# Binding a helix and strand edge with an antibody Fv

This site asks an antibody to cover greasy side chains while satisfying the polar groups scattered among them, across a helix, nearby strands and loops. The target is an antibiotic biosynthesis monooxygenase from a Deltaproteobacteria bacterium, possibly one domain of it. All structures here are modeled, so every effect on binding is a prediction.

Target: MALTKIIIERKIKPGMENEFKRLMQEVLSRAVHSDGFISGETLQSVDDPTLYVTISQWKDISFWNDWVNSTERKKRQEEYERILSEPTRILALRYE

Starting Fv: VH: QVQLQQSGPGLVKPSQTLSLTCTVAGGSSSEDYYLYSWIRQPAGKGLEWIGRIGDDGRTKYNPSLKSRVTISVDTSKNQFSLRLSSVTAEDTAVYYCARITLNNFHPTFDLHVWGKGTTVTVSS VL: AIRMTQSPSSLSASVGDRVTITCQASQDIAFALNWYQQKPGKAPKLLIYVASKLATGVPSRFSGSGFGTDFTFTISSLQPEDIATYYCQQSWDYPLTFGQGTKLEIK

Structure prediction before any mutation:
């Protein structure tokens, strides 16, 4: 197993910040019960208030793949897409 | 200031079910997600994690206890409970409840609140 | 289940001393380690989470470090109120497990 850090960049349509925050909190409430989940947090860009970055940590990339491809997570992704101004950008990283 | 108030009997006979309740006083927000845990400590010994439950009712249990343990939550009453069936003298311990606050935008995993503990003796 | 082994089991030190307690995990747990303080007759109190971050309201004399299997908890200048038993706890895998404890006494 290799500790994996996931970086997710999302740009939110202006005015959708409260809806985004609700969706993110609901996703966290489910992710915390997923196998291999360690931690997650979401930060706002200081230069672009519509840009949010989620940083999560997983025991291994396989656990992230299982989570992100789950039926539950896919339904939430559809909800996100309605409030995003651009496609989601994801980086999966490991420690060297 | 949030407090966890524990209630339940301190003496239980072998083969019976231990039932404890923890009530959250103050300090709760509809914007947060909470995980509620039970932990026990036999006299003069270390700590054993029993299990946890989230606000949505999802649980994880210590495999050593899984067949005998049920944790439940009633968010309308700000309560969560432990039931441990078929107890023996080995279940004699101080039982603690605890709560962790989870917020995606305010990562405060350091907001661990513990109850004062309930001493439970299993004796004939 | 992941075994957590603390050293020493007990420790006696003078006020002002630097105190170090170690914790070893039976497998790699990255930084998923917490430290708790338990005073006699009281519930445990979280001091350090994710190996090195201080919990809210915890004095800066407490610190933690480590990654993987070997972790260190330090009190830079021991105070009389630091008499307690200290526990490490891994949060990498279920069941969550604690070290056996280190009892700290003042000379």
């Amino acid at each position: 197993m290799a500790l994996t850090k996931i970086i997710i960049e999302r740009k939110i349509k202006p005015g959708m910040e409260n809806e985004f925050k609700r969706l993110m909190q609901e996703v966290l409430s489910r992710a915390v019960h997923s196998d291999g989940f360690i931690s997650g947090e979401t930060l706002q860009s200081v230069d672009d208030p519509t840009l949010y970055v989620t940083i999560s940590q997983w025991k291994d990339i396989s656990f992230w793949n299982d989570w992100v491809n789950s039926t539950e997570r896919k339904k939430r992704q559809e909800e996100y897409e309605r409030i995003l101004s651009e496609p989601t950008r994801i980086l999966a990283l490991r420690y060297e | 200031q949030v407090q966890l108030q524990q209630s339940g009997p301190g003496l239980v006979k072998p083969s019976q079910t231990l039932s404890l309740t923890c009530t959250v006083a103050g300090g709760s927000s509809s914007e947060d997600y909470y995980l509620y845990s039970w932990i026990r400590q036999p006299a003069g010994k270390g700590l054993e994690w029993i299990g946890r439950i989230g606000d949505d009712g999802r649980t994880k249990y210590n495999p050593s206890l899984k067949s005998r343990v049920t944790i439940s939550v009633d968010t309308s009453k700000n309560q969560f409970s432990l039931r441990l069936s078929s107890v023996t003298a080995e279940d004699t311990a101080v039982y603690y409840c605890a709560r962790i606050t989870l917020n995606n935008f305010h990562p405060t995993f350091d907001l661990h609140v513990w109850g004062k503990g309930t001493t439970v003796t299993v004796s004939s | 289940a992941i075994r957590m082994t603390q050293s020493p089991s007990s420790l006696s030190a003078s006020v002002g001393d630097r105190v170090t307690i170690t914790c070893q995990a039976s497998q790699d747990i990255a930084f998923a380690l917490n430290w708790y303080q338990q005073k006699p007759g009281k519930a445990p109190k979280l001091l350090i989470y994710v190996a090195s971050k201080l919990a809210t309201g915890v004095p800066s004399r407490f610190s933690g470090s480590g990654f993987g299997t070997d972790f260190t908890f330090t009190i830079s200048s021991l105070q009389p109120e630091d008499i307690a038993t200290y526990y490490c706890q891994q949060s990498w895998d279920y069941p969550l497990t604690f070290g056996q404890g280190t009892k700290l006494e003042i000379k």

Numbering is sequential along each chain. Antibody residues are labeled heavy-chain or light-chain, and unlabeled residues are the target's. Each design is compared with the parent sequence, the best one up to that point.

## Design 1

The heavy chain takes Y to K at position 33, G to D at 54, L to I at 102 and P to T at 107. The tyrosine lies against S29 and V32 and hydrogen-bonds to H33, which the glycine grazes. The leucine touches Q25 and V32, and the proline has no steady partner.

The design ranks worse and is dropped. Aspartate bonds to H33, isoleucine adds L28, and threonine pairs with the G40 backbone. Lysine gives up V32 and H33, a plausible cost, though the mutations cannot be separated.

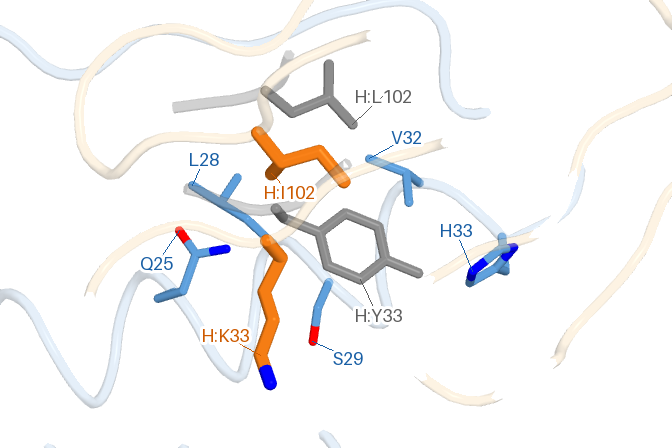
Heavy-chain L to I at 102 and Y to K at 33 near Q25, L28, S29, V32 and H33, with old side chains gray, new ones orange and target residues blue. Throughout, dashed lines are the polar contacts of just the one model drawn; some don't hold up in repeat predictions, and the text doesn't count them.

## Design 2

The mutation is F to W at heavy-chain position 109, a CDR-H3 residue with no steady target contact.

Computed binding goes up, and this becomes the parent sequence. Tryptophan makes no lasting contact either, so the interface does not explain the gain.

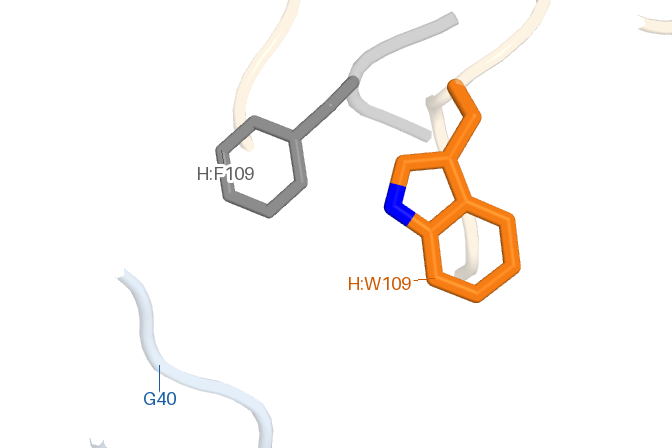
Heavy-chain F to W at 109, with G40.

## Design 3

Heavy-chain position 104 goes from N to M. The asparagine hydrogen-bonds to M24, Q25 and T42, partly through its own backbone.

The design is predicted to bind more tightly and is kept. Methionine retains the backbone bonds to Q25 and T42 and packs among M24, L28, G40, E41 and T42. A nonpolar side chain probably suits this partly greasy gap between helix and strand.

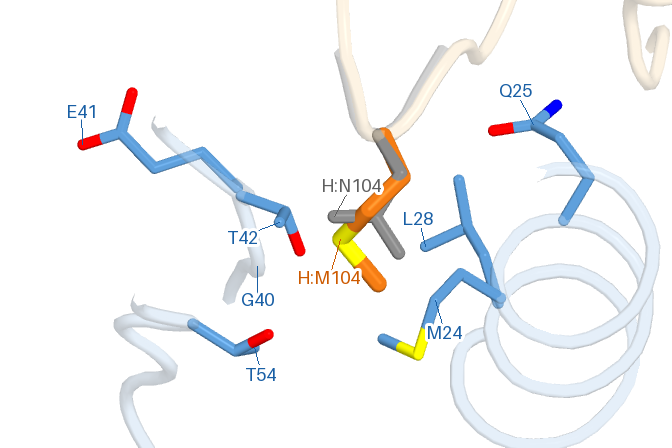
Heavy-chain N to M at 104 among M24, Q25, L28, G40, E41, T42 and T54.

## Design 4

Next is N to T at heavy-chain position 103, which only brushes Q25 and L28.

Computed binding falls sharply, so the parent sequence stays. Threonine is just as peripheral, but heavy-chain M104 loses Q25, G40 and E41. Branching close to the backbone may distort the loop.

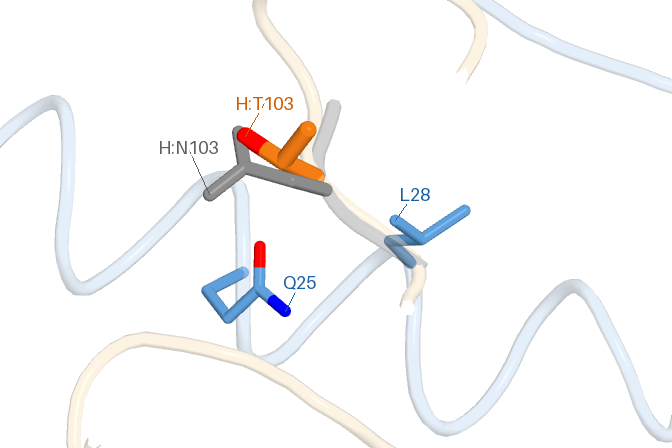
Heavy-chain N to T at 103 beside Q25 and L28.

## Design 5

This design combines E to R at heavy-chain position 31, Y to F at heavy-chain 33 and F to Y at light-chain 31. The glutamate's backbone bonds to Q25, the tyrosine meets S29, V32 and H33, and the phenylalanine rests on L3 and Q57.

It ranks far worse and is discarded. Arginine keeps the backbone bond, but heavy-chain F33 holds only S29 and light-chain Y31 has no steady contact. Either aromatic swap could be responsible.

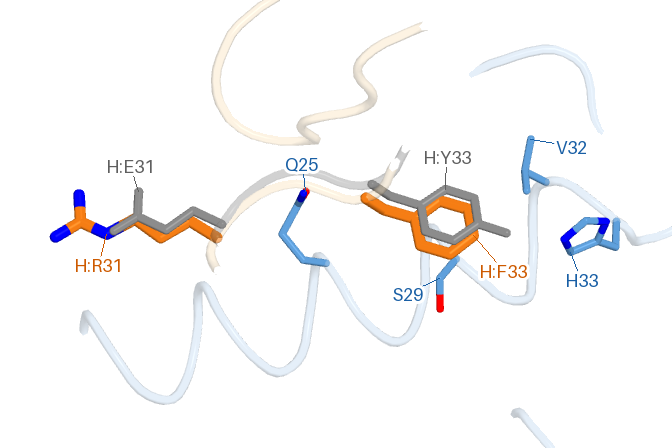
Heavy-chain Y to F at 33 and E to R at 31, with Q25, S29, V32 and H33.

## Design 6

The mutations are D to R at heavy-chain position 56, M to A at heavy-chain 104 and S to W at light-chain 91. The aspartate skims S29, R30 and H33, the methionine sits between helix and strand, and the serine has no steady partner.

Predicted binding is tighter, making this the parent sequence. Arginine hydrogen-bonds to S29 despite the like charge of R30 nearby. Alanine keeps M24, L28 and the backbone bonds, while tryptophan reaches I38. Covering that hydrophobic residue may help, but no mutation earns individual credit.

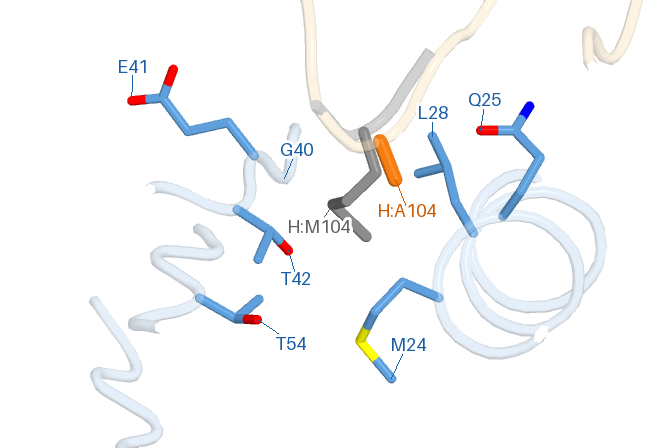
Heavy-chain M to A at 104 among M24, Q25, L28, G40, E41, T42 and T54.

## Design 7

Heavy-chain position 35, at the fringe of V32 and H33, changes from L to Q.

The design is predicted to bind much more weakly and is dropped. Glutamine stays at the fringe, while heavy-chain Y33 loses its packing against both residues. The leucine may brace that tyrosine.

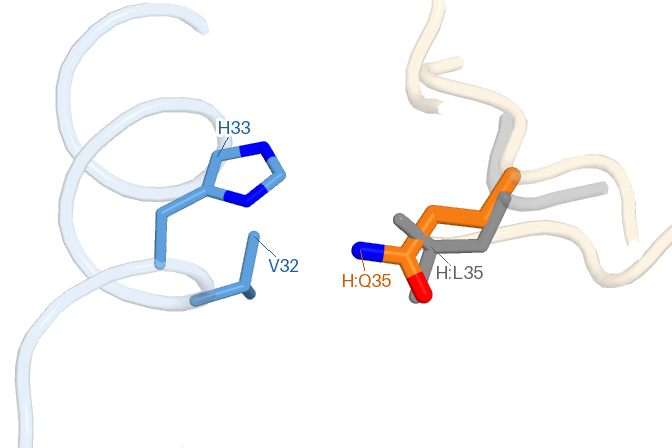
Heavy-chain L to Q at 35 near V32 and H33.

## Design 8

In CDR-L1, light-chain position 30 goes from A to Y. The alanine makes only glancing contact with L3.

Computed binding is about the same, and the parent sequence stands. Tyrosine packs against L3 and bonds to its backbone, but these added contacts bring no clear benefit.

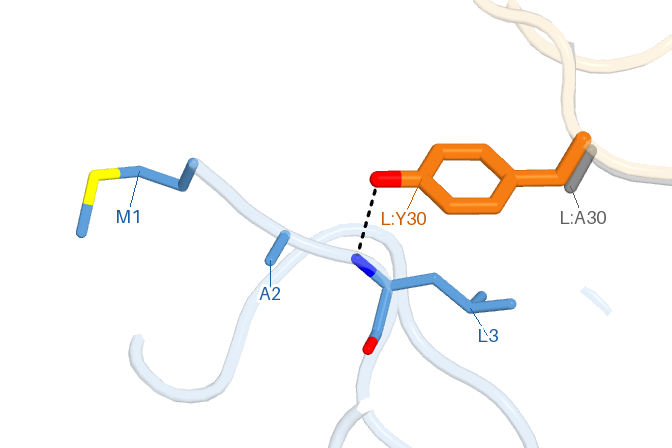
Light-chain A to Y at 30, with M1, A2 and L3.

## Design 9

The mutation is R to N at heavy-chain position 56, where arginine bonds to S29 and leans on R30.

The design ranks about level and is not adopted. Asparagine bonds to H33 instead, and heavy-chain R58 gains a salt bridge to E72. The position seems to accept different polar partners.

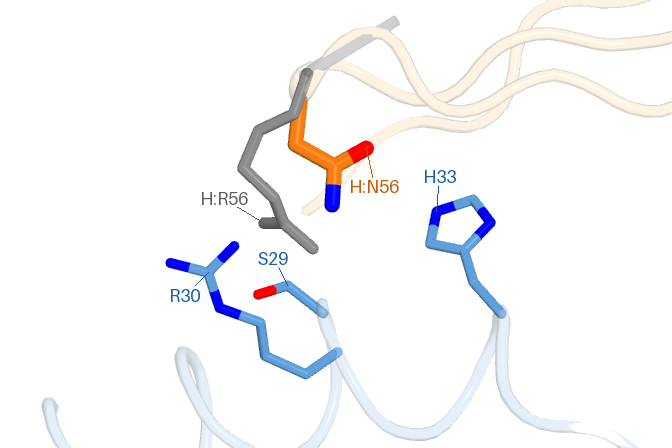
Heavy-chain R to N at 56 beside S29, R30 and H33.

## Design 10

Y to F at heavy-chain position 33 is now the sole mutation. It removes the hydroxyl from a ring that covers S29, V32 and H33 and hydrogen-bonds to the last.

Computed binding drops steeply, and the tyrosine stays. Phenylalanine touches Q25 and S29 but leaves V32 and H33, and heavy-chain R56 and L102 each lose a hydrogen bond. The hydroxyl likely holds the ring in place, and its loss could account for much of design 5.

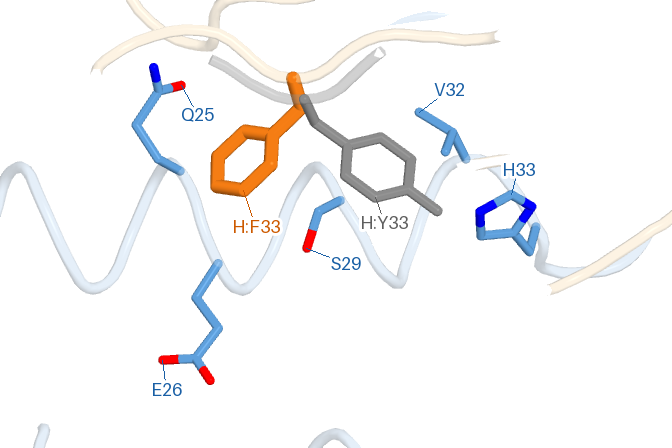
Heavy-chain Y to F at 33, with Q25, E26, S29, V32 and H33.

## Design 11

The heavy chain takes G to S at position 54, A to T at 104 and F to M at 105, with W to R at light-chain 92. The glycine grazes H33, and the alanine lies against M24 and L28. The phenylalanine nestles among F20, K21, M24, T42 and Y52, while the tryptophan covers L3, I38 and K59.

This ranks far worse and is discarded. No reliable pose emerges, so the new contacts are unknown. Removing two well-packed aromatic side chains is a plausible cause.

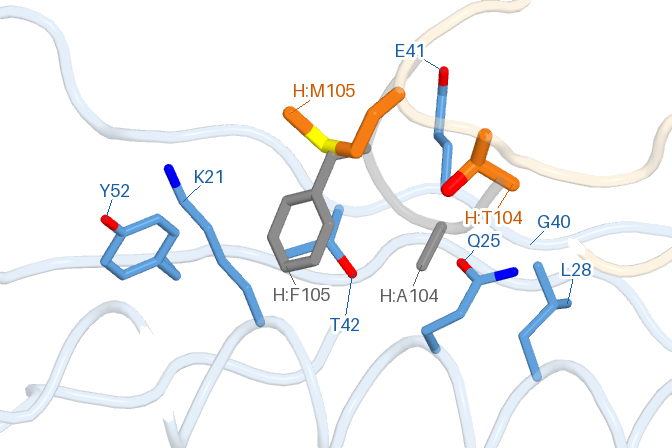
Heavy-chain F to M at 105 and A to T at 104, laid onto the parent's pose, with K21, Q25, L28, G40, E41, T42 and Y52.

## Design 12

Here L to F at heavy-chain position 35 joins F to D at heavy-chain 105 and A to I at light-chain 30. The leucine borders V32 and H33, the phenylalanine occupies the pocket at F20 and Y52, and the alanine skims L3.

Predicted binding is much weaker, so the parent sequence remains. The binding mode is too uncertain to read. Burying aspartate in a largely hydrophobic pocket should be costly, though the other mutations may contribute.

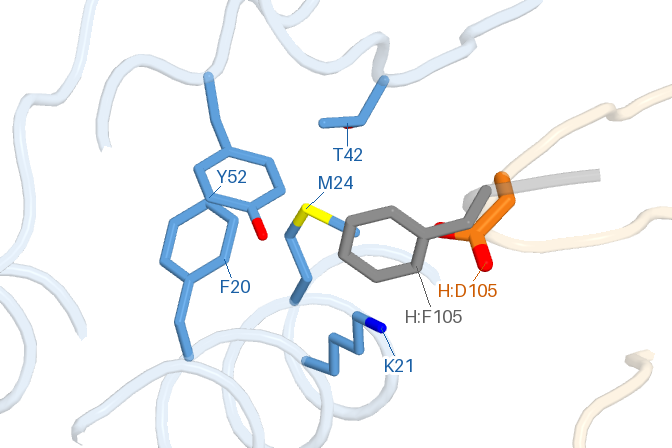
Heavy-chain F to D at 105, with F20, K21, M24, T42 and Y52.

## Design 13

A to G at heavy-chain position 104 removes the methyl group facing M24 and L28.

Computed binding goes down, and alanine is retained. Glycine keeps only the backbone pairing with T42. Lost packing and a floppier loop are likely reasons.

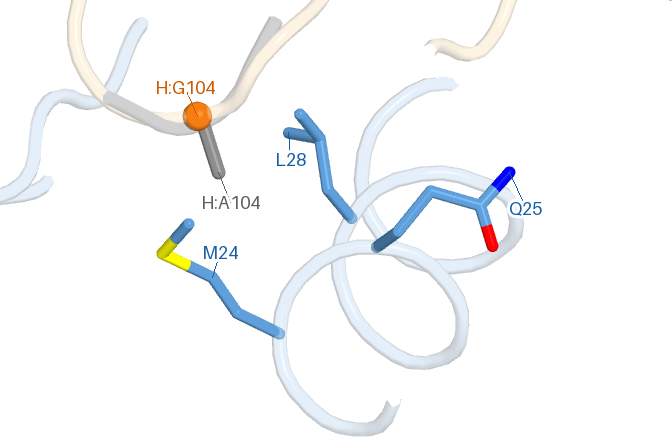
Heavy-chain A to G at 104 beside M24, Q25 and L28.

## Design 14

W to Y at heavy-chain position 109 accompanies three light-chain mutations: A to Y at 30, A to V at 32 and Y to F at 94. Of the old residues, only light-chain A30 reaches the target, brushing L3.

The design ranks better and becomes the parent sequence. Light-chain Y30 spans A2, L3 and Y95, and light-chain V32 meets I38. The other two still lack steady contacts. Broader hydrophobic coverage may explain the gain, but light-chain Y30 alone was neutral in design 8.

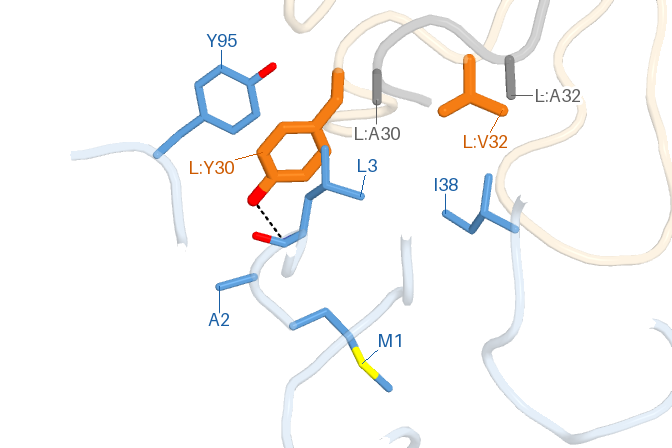
Light-chain A to Y at 30 and A to V at 32, with M1, A2, L3, I38 and Y95.

## Design 15

The heavy chain takes Y to R at position 33, L to F at 102 and A to V at 104. The tyrosine engages S29, V32 and H33. Both leucine and alanine bond to Q25 through their backbones, packing respectively on V32 and on M24 and L28.

The design is predicted to bind far more weakly and is dropped. Arginine touches L28 and S29 but misses V32 and H33, and both bonds to Q25 disappear. These losses probably outweigh new salt bridges from heavy-chain R58 and K60 to D35.

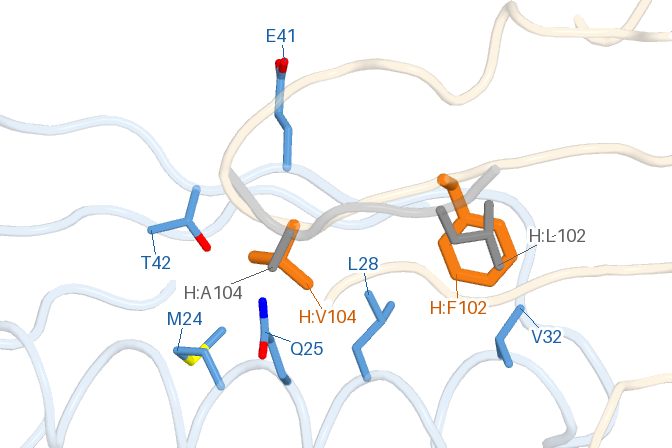
Heavy-chain A to V at 104 and L to F at 102, with M24, Q25, L28, V32, E41 and T42.

## Design 16

The heavy-chain mutations are Y to H at position 33, R to Q at 52, R to L at 58 and L to Q at 102. The old residues together surround V32 and H33, also reaching Q25 and S29.

It ranks much worse, leaving the parent sequence in place. The pose shifts. The new histidine keeps the tyrosine's partners, but heavy-chain Q52 and L58 disengage and heavy-chain Q102 only grazes V32. One preserved anchor apparently cannot offset the rest.

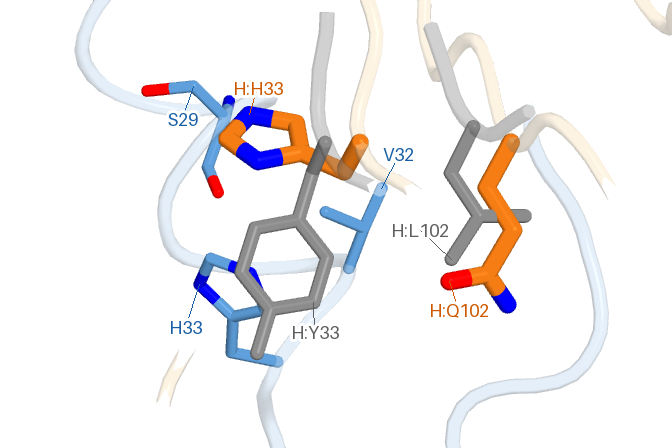
Heavy-chain Y to H at 33 and L to Q at 102, with the old binder laid onto the new pose, near target S29, V32 and H33.

## Design 17

Heavy-chain position 104 goes from A to F. The alanine touches M24 and L28, with backbone bonds to Q25 and T42.

Computed binding goes down, and the mutation is dropped. The ring adds G40, but both it and heavy-chain L102 lose their bonds to Q25. A rigid ring may pry open a gap that flexible methionine could fit.

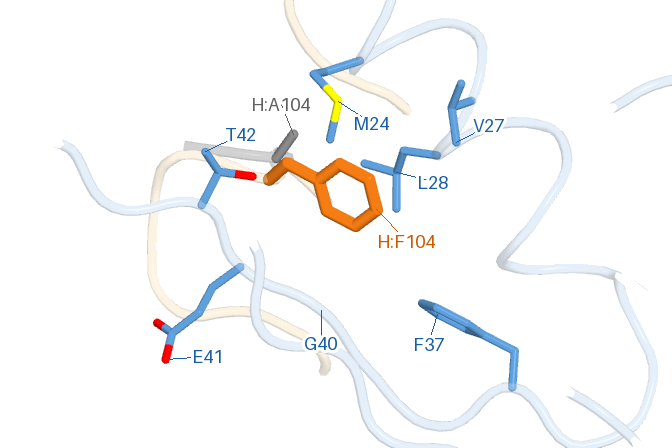
Heavy-chain A to F at 104 among M24, V27, L28, F37, G40, E41 and T42.

## Design 18

The mutation is R to S at heavy-chain position 52, whose arginine hydrogen-bonds to the V32 backbone.

Predicted binding is far weaker, and arginine stays. Serine makes no steady contact, probably because it is too short, and heavy-chain R56 loses a bond to S29.

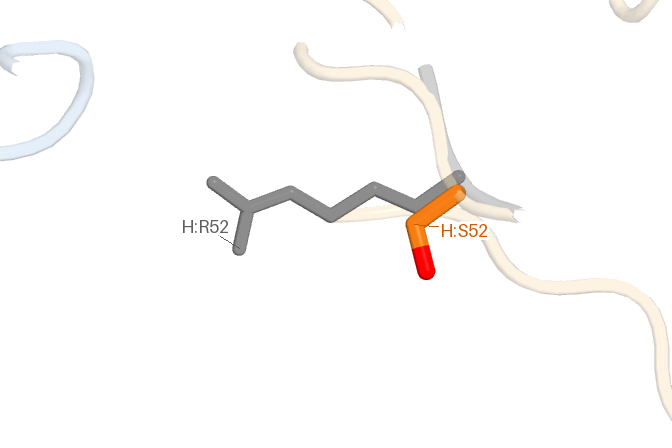
Heavy-chain R to S at 52, with the old binder laid onto the new pose and no target residue close enough to draw.

## What the predictions favor

Design 14 is the best overall. It ranks far better than the start and has a confidently predicted interface.

Final Fv: VH: QVQLQQSGPGLVKPSQTLSLTCTVAGGSSSEDYYLYSWIRQPAGKGLEWIGRIGDRGRTKYNPSLKSRVTISVDTSKNQFSLRLSSVTAEDTAVYYCARITLNAFHPTYDLHVWGKGTTVTVSS VL: AIRMTQSPSSLSASVGDRVTITCQASQDIYFVLNWYQQKPGKAPKLLIYVASKLATGVPSRFSGSGFGTDFTFTISSLQPEDIATYYCQQWWDFPLTFGQGTKLEIK

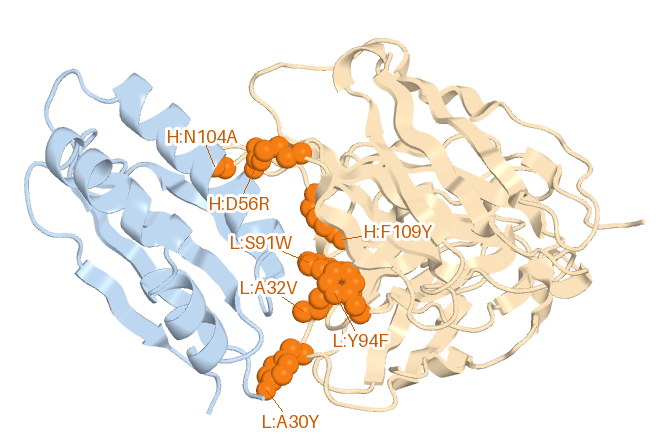
The final complex, with the target pale blue, the binder pale orange and side chains that differ from the start as orange spheres.

Along the helix, the predictions favor heavy-chain Y33, with its ring on V32 and hydroxyl on H33, and a long hydrogen-bond donor, heavy-chain R52, reaching the V32 backbone. Heavy-chain 56 accepts arginine or asparagine.

Between helix and strand, they favor alanine or flexible methionine at heavy-chain 104, preserving backbone bonds to Q25 and T42. Heavy-chain F105 fills the adjacent pocket, though it is never replaced alone. The light chain covers L3, I38 and Y95 with hydrophobic, mostly aromatic residues at 30 to 32, 91 and 92, a pattern supported only as a group.

The predictions argue against removing the heavy-chain Y33 hydroxyl, shortening heavy-chain R52, or placing glycine or phenylalanine at heavy-chain 104. They also favor keeping heavy-chain L35 and N103, which scarcely contact the target but may position the residues that do.